Client: A tyrosine on a strand of this bacterial peroxiredoxin lies beside a hydrophobic stretch of helix, and my nanobody is modelled against both.

The target sequence is: MMENNKKMLVFCGSDDPSKSFPPFMLGCGAQAMDMELTLFFTLSGLNIIRRGYAERIQLPGAPKTLPEFLQIAKENGARFIACSAAFPILGIKGDDFIEGVEYGGIAEFVSLAEEADVVLTFC

The starting nanobody, numbered sequentially rather than by an antibody scheme, is: QVQLVESGGGSVQAGGSLRLSCAASGNTSSIDFMGWFRQGPGKEREGVASIFLGVGLTYYTDSVKGRFTISQDNAKNTIYLQMNSLKPEDTAMYFCAGWRDNKEVSRELPEVDYWGRGTQVTVSS

Predicted structure:
Amino acid sequence: MMENNKKMLVFCGSDDPSKSFPPFMLGCGAQAMDMELTLFFTLSGLNIIRRGYAERIQLPGAPKTLPEFLQIAKENGARFIACSAAFPILGIKGDDFIEGVEYGGIAEFVSLAEEADVVLTFC
Amino acid sequence: QVQLVESGGGSVQAGGSLRLSCAASGNTSSIDFMGWFRQGPGKEREGVASIFLGVGLTYYTDSVKGRFTISQDNAKNTIYLQMNSLKPEDTAMYFCAGWRDNKEVSRELPEVDYWGRGTQVTVSS
Repeated sequence: MMENNKKMLVFCGSDDPSKSFPPFMLGCGAQAMDMELTLFFTLSGLNIIRRGYAERIQLPGAPKTLPEFLQIAKENGARFIACSAAFPILGIKGDDFIEGVEYGGIAEFVSLAEEADVVLTFC
Repeated sequence: QVQLVESGGGSVQAGGSLRLSCAASGNTSSIDFMGWFRQGPGKEREGVASIFLGVGLTYYTDSVKGRFTISQDNAKNTIYLQMNSLKPEDTAMYFCAGWRDNKEVSRELPEVDYWGRGTQVTVSS
């Protein structure tokens, strides 16, 4: 048997708290079950990974803040991929995102999804 | 190389409409997106709208949502910007632009690869 962990890909398309917290609640849970986690951020979901922005996204009653969730996922090896398709139109510049964010296009999401064992979408 | 040529600019009164066109020629397979940027008097160039060529997925900046529509003519490598309900603040030089989708995960930000020369839009009160 090859030692390959199952892969979870989470599409994060919204910064609404009800759509930005579950990706990490389920994603960090998946990491606890030894799955590899990749989060793909697009649309208003890009705000989740902008510097200083996650602090503004609050869900009353959540067990952790969104910055705490981001840190936990990152410490456990999650990949954070920002969808770069609209960056030129949006005027996004070099240091807009938190450390370690990678950039991928629409075709890259489809390629990642083809390889994933579990794909979850939050729009 | 890709060449982008805009047309359709002009002067209109507030509330009016204009339709811009941008024709792409040359190695057009090297671009995945086309879009419109604008630069008003004393302002920096800003994005307006973009379209994923062939697929048709569109983006709009907030200031033009609901008023402007970007579209594509697949037969001629041409995009359009239909501008309705024009306001004086829409006065600007409008530039066509083209860029490539990231085919690989990268730490480098994408940039516009090709620019047109621009077409002037003037909206009077």

How do they meet?

Consultant: The binder's CDR3 loop runs along target residues Glu102 to Glu108, including that tyrosine, Tyr103, and reaches Phe87 on the helix. CDR1, CDR2 and the framework help cover target Ala85, Ala86, Pro88, Ile89 and Ile106. Every structure and effect here comes from a computed prediction of the interface, not a measurement. Each round modifies the incumbent, the best design so far.

Client: The first round is R107Y in CDR3, where the arginine only grazes target Gly100, Glu102 and Tyr103. What happens?

Consultant: The substitution is predicted to be tolerated, and the starting design remains the incumbent. The tyrosine rests against target Val101 and Glu102, apparently an even trade for what arginine provides.

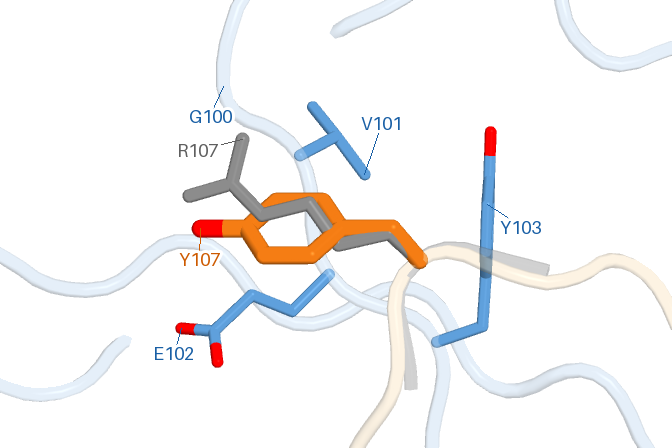
R107Y near target Gly100 to Tyr103, with the old side chain gray, the new one orange and target residues blue. Throughout, dashed lines are the polar contacts of just the one model drawn; the text goes by what most predictions agree on, which may be fewer bonds.

Client: What about Y59I/N102L? Binder Tyr59 in CDR2 contacts target Ala86, while Asn102 in CDR3 meets target Gly104 and shares a backbone hydrogen bond with Gly105.

Consultant: This is a better predicted binder and becomes the incumbent. Ile59 keeps the Ala86 contact, and Leu102 lies against target Tyr103 and Gly104 without the hydrogen bond. Added nonpolar contact may outweigh that loss, though either substitution could be responsible.

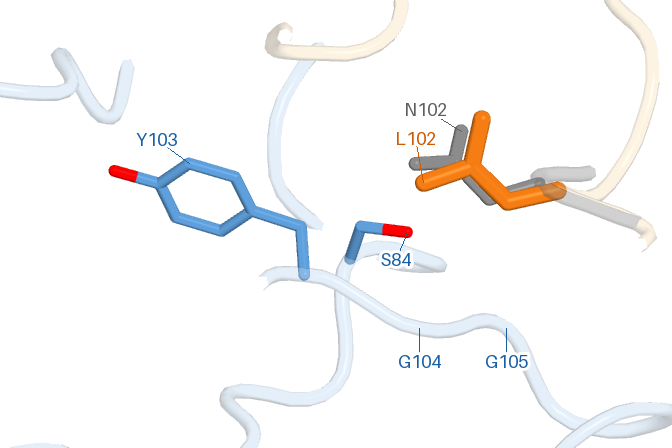
N102L beside target Ser84, Tyr103, Gly104 and Gly105.

Client: And L57I? That CDR2 leucine just brushes target Ile106.

Consultant: It is expected to neither help nor hurt, so the incumbent stands. Ile57 finds no consistent partner on the target, and there is probably little to lose from such a marginal contact.

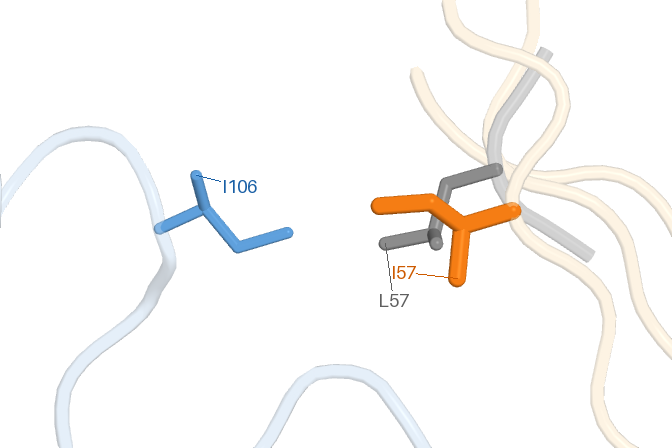
L57I with target Ile106.

Client: Next is F52W/L109Q. Phe52 in CDR2 sits against target Ile106, and Leu109 in CDR3 against target Phe87, Lys93, Gly94 and Tyr103.

Consultant: The pair is predicted to be damaging and is dropped. Both positions keep their partners, and Gln109 adds hydrogen bonds to the backbone of target Ile92 and Gly94. These may not repay the cost of stripping water from an amide between aromatic rings, or Trp52 may be too bulky.

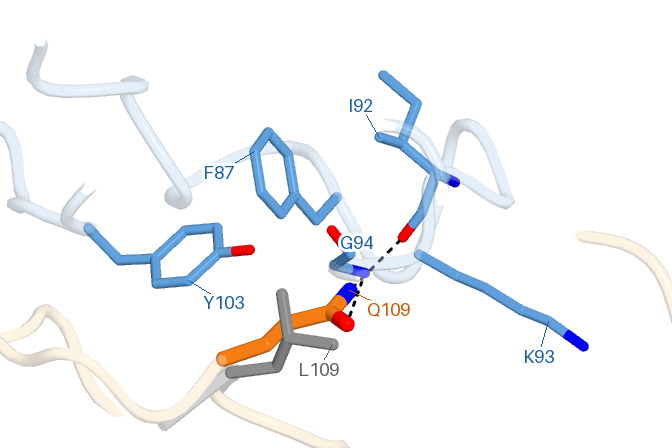
L109Q among target Phe87, Ile92, Lys93, Gly94 and Tyr103.

Client: How does F33W/G54A fare? Phe33 in CDR1 touches target Ala85 and Ile106, whereas Gly54 in CDR2 has no regular contact.

Consultant: Together they are expected to help, and both carry forward. Trp33 covers the same two residues, and Ala54 stays clear of the target. Elsewhere, binder Val105 gains target Ile81, binder Asp101 loses its hydrogen bond to target Ala107, and binder Pro110 leaves target Phe87. The larger ring plausibly covers the hydrophobic patch better, but its effect cannot be separated from the alanine's.

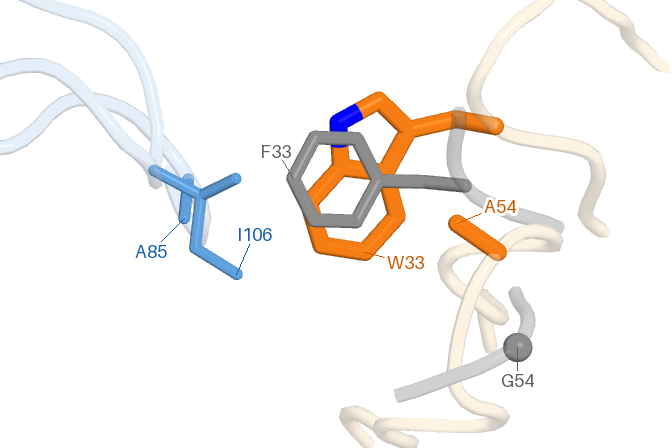
F33W/G54A with target Ala85 and Ile106.

Client: Then comes I59Y/L109H. Binder Ile59 now contacts target Ala85 and Ala86, and binder Leu109 contacts target Phe87, Lys93 and Tyr103.

Consultant: That gives a far poorer predicted binder, which is set aside. The complex cannot be placed reliably, so there are no new contacts to read. Since the starting design accommodates Tyr59, I suspect the polar histidine more, although the round does not isolate it.

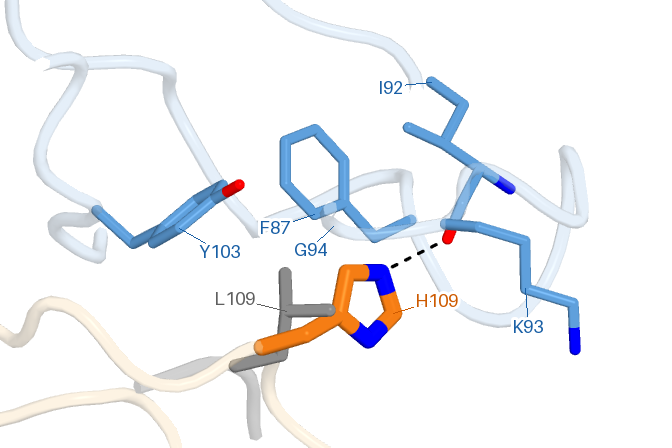
L109H with target Phe87, Lys93 and Tyr103.

Client: What of D101L/V105S in CDR3? Asp101 touches target Gly105 and Ile106 and hydrogen bonds to the latter's backbone. Val105 lies against target Ile81, Glu102 and Glu108.

Consultant: These are expected to hurt badly, and neither is kept. No dependable binding arrangement emerges. Leucine's side chain cannot accept a hydrogen bond, and serine offers less nonpolar surface than valine, so either could loosen the loop's hold.

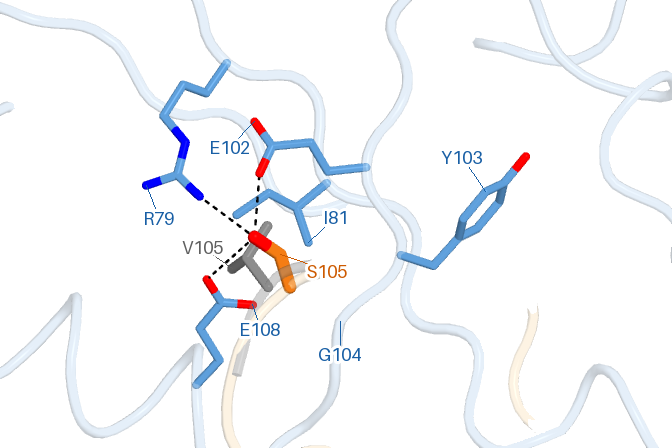
V105S with target Ile81, Glu102 and Glu108.

Client: E104V/S106V is also in CDR3. Glu104 skims target Tyr103 and Glu108, and the backbone of binder Ser106 hydrogen bonds to that of Tyr103.

Consultant: The combination is predicted to be severely damaging, leaving the incumbent in place. Val104 skims the same residues, Val106 keeps the backbone bond, and binder Pro110 regains target Phe87. The contacts do not explain the drop; perhaps branched side chains disfavor the loop's shape.

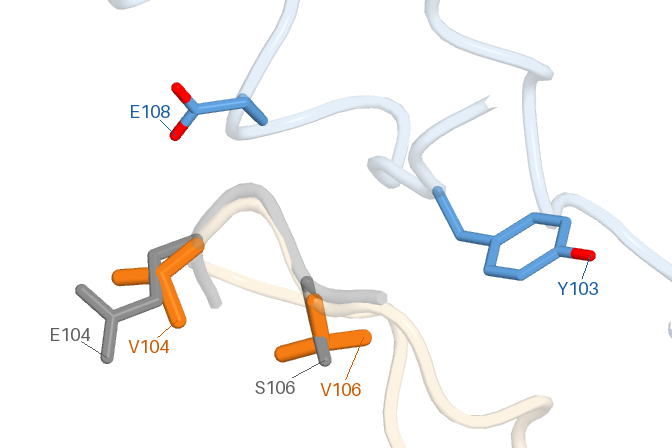
E104V/S106V near target Tyr103 and Glu108.

Client: And L102T/S106N? Binder Leu102 rests on target Tyr103 and Gly104, and binder Ser106 has that same backbone bond.

Consultant: The result is a poorer predicted binder and is not retained. Thr102 keeps Gly104 and hydrogen bonds to target Ser84 but gives up Tyr103. Asn106 preserves the backbone bond, while binder Asp101 stops packing against target Ile106. Lost nonpolar contact may cost more than the new bond returns, or replacing the serine may be the trouble.

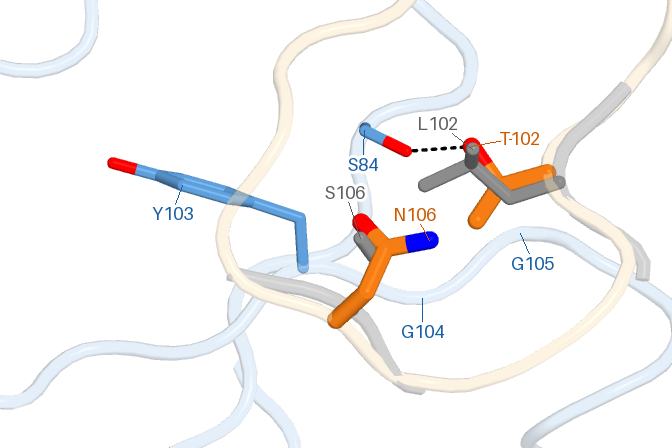
L102T/S106N beside target Ser84, Tyr103, Gly104 and Gly105.

Client: What does P110V do alone? This CDR3 proline sits against target Ser84 and Pro88.

Consultant: It is predicted to be advantageous and joins the incumbent. Val110 only grazes Pro88, and binder Asp101 loses its packing against target Ile106, so the contacts do not account for the gain. Removing proline's backbone constraint might let the loop settle more comfortably.

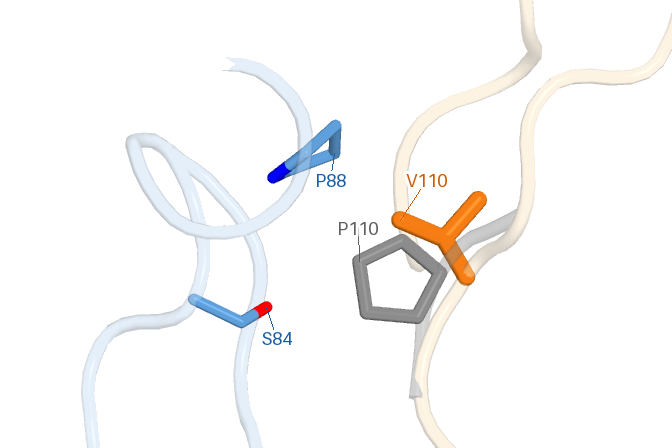
P110V with target Ser84 and Pro88.

Client: Consider D101N/E108R in CDR3. Asp101 touches target Gly105 and bonds to the backbone of Ile106, and the binder's own Glu108 lightly meets target Tyr103.

Consultant: This is a much poorer predicted binder, so the incumbent holds. Its position on the target is too uncertain to assign contacts. Both substitutions remove a negative charge, and asparagine may be a weaker partner for a backbone NH, though the arginine could also be responsible.

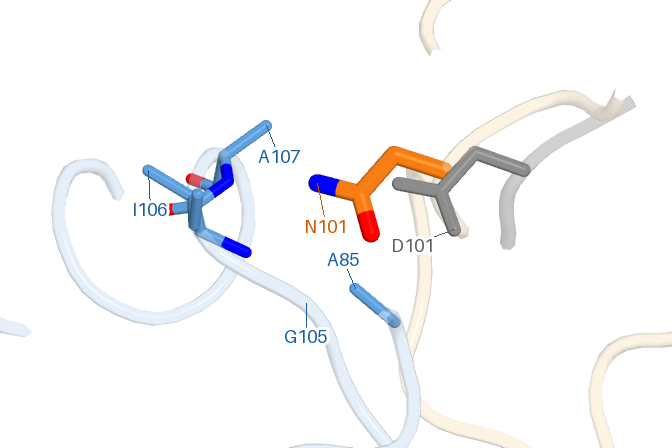
D101N with target Ala85, Gly105, Ile106 and Ala107.

Client: How about T28I/L57I? Thr28 in CDR1 has no lasting target contact, and binder Leu57 now leans on target Ile106.

Consultant: The pair is expected to help and makes the new incumbent. Ile28 remains off the interface, and Ile57 keeps Ile106, so the contacts offer no clear reason. L57I alone is neutral in the earlier background, which suggests either an indirect effect of Ile28 or a changed setting for position 57.

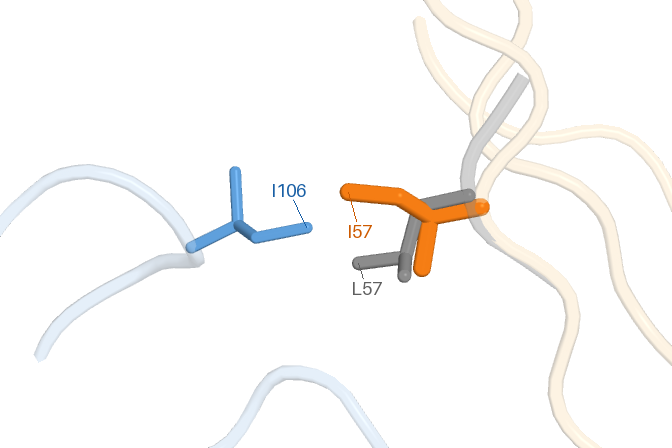
L57I beside target Ile106.

Client: Next, V105N. The binder's valine still contacts target Ile81, Glu102 and Glu108.

Consultant: By itself it is predicted to be highly damaging, and valine stays. Asn105 holds no stable contact, and binder Leu102 loses target Tyr103 and Gly104. Binder Asp101 and Ser106 gain hydrogen bonds to target Ala107 and Glu102 respectively, and binder Leu109 reaches target Gly94, without compensating. Valine probably acts as a nonpolar anchor for this part of CDR3.

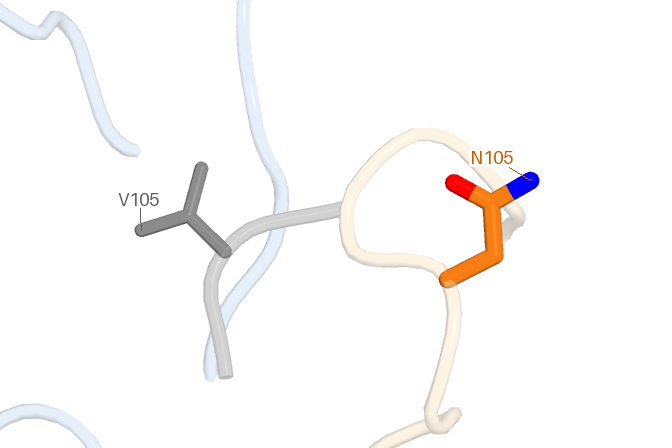
V105N, with the old binder laid onto the new pose and no target residue near enough to draw.

Client: What follows from S106W/L109V? Binder Ser106 pairs with the backbone of target Tyr103, and binder Leu109 nestles among target Phe87, Lys93 and Tyr103.

Consultant: They are expected to hurt greatly and are discarded. The prediction settles on no trustworthy complex. Tryptophan may crowd the backbone pairing, or valine may be too short to fill leucine's place.

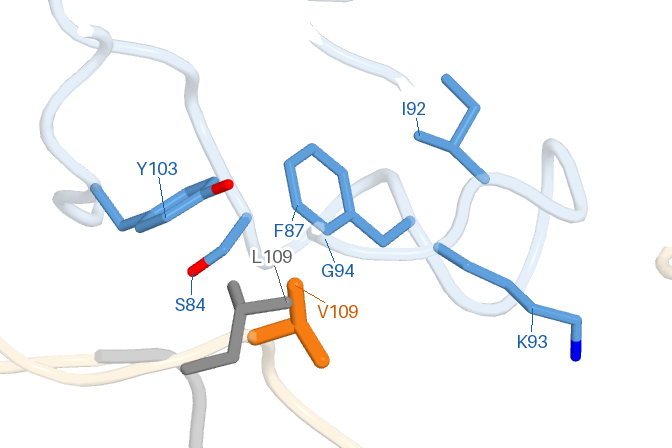
L109V with target Phe87, Lys93 and Tyr103.

Client: And R107K/L109F? Binder Arg107 brushes target Glu102 and Tyr103, and Leu109 has the same three partners.

Consultant: It is a poorer predicted binder, and the incumbent is unchanged. Lys107 rests on target Glu102, Phe109 adds target Ile92 and Gly94 to leucine's partners, and binder Val110 meets target Pro88 more fully. More contact need not mean a better fit: the ring may be oversized, or lysine may not replace arginine adequately.

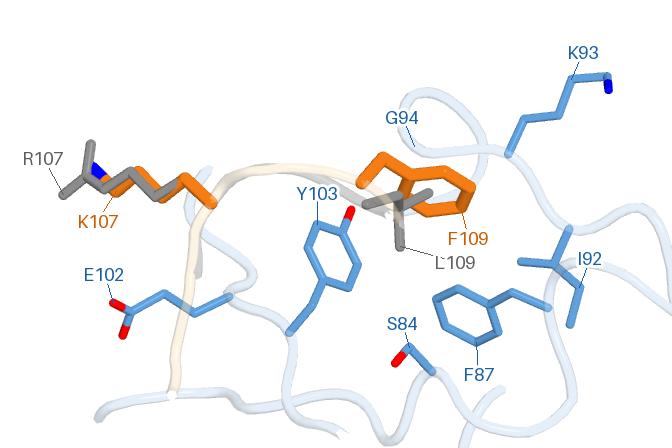
R107K/L109F among target Phe87, Ile92, Lys93, Gly94, Glu102 and Tyr103.

Client: What about R107G, given that arginine's light contact with target Glu102 and Tyr103?

Consultant: The substitution is predicted to be strongly damaging and is rejected. Gly107 retains only a faint touch on Tyr103, a small change for so large an effect. Since tyrosine is tolerated here in the starting design, extra backbone flexibility seems a likelier cause than lost charge.

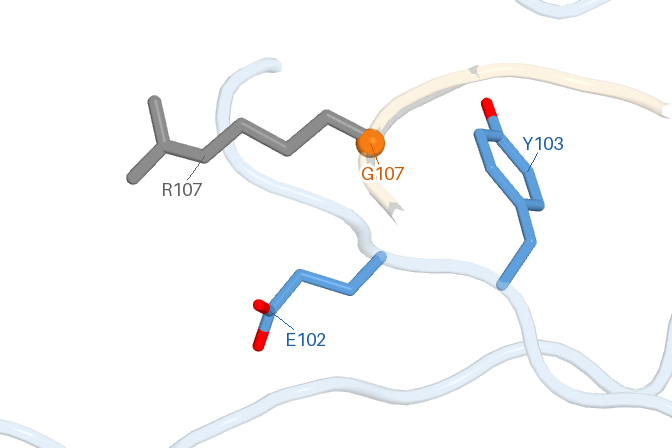
R107G near target Glu102 and Tyr103.

Client: Which design comes out best overall?

Consultant: The one carrying T28I/F33W/G54A/L57I/Y59I/N102L/P110V, a far better predicted binder than the start, with a confidently modelled interface.

Its sequence is: QVQLVESGGGSVQAGGSLRLSCAASGNISSIDWMGWFRQGPGKEREGVASIFLAVGITIYTDSVKGRFTISQDNAKNTIYLQMNSLKPEDTAMYFCAGWRDLKEVSRELVEVDYWGRGTQVTVSS

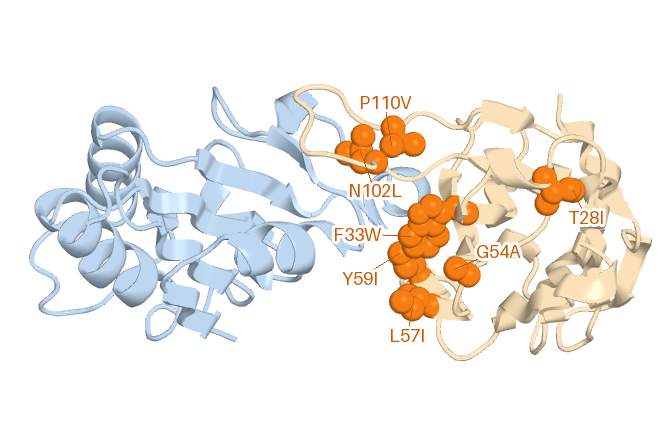
The whole final complex, with the target pale blue, the binder pale orange and side chains that differ from the start as orange spheres.

Client: So what does this target want from a binder?

Consultant: The predictions favor hydrophobic cover over target Ala85, Ala86, Pro88, Ile89 and Ile106, supplied mainly by the binder's aromatic Trp33, Phe37, Phe52 and Trp99 and aliphatic Ile57 and Ile59.

In CDR3, they favor aspartate at 101 facing the backbone of target Ile106, leucine at 102 against target Tyr103, and valine at 105 reaching target Ile81. Serine suits the backbone pairing at 106, leucine at 109 fits between target Phe87 and Tyr103, and valine is preferred to proline at 110.

They argue most directly against asparagine at binder position 105 and glycine at 107. Less certainly, because those substitutions come in pairs, they discourage removing binder Asp101, enlarging Ser106, or making Leu109 polar, shorter or aromatic. Extra hydrogen bonds are not expected to help when they come at the price of well-fitting nonpolar side chains.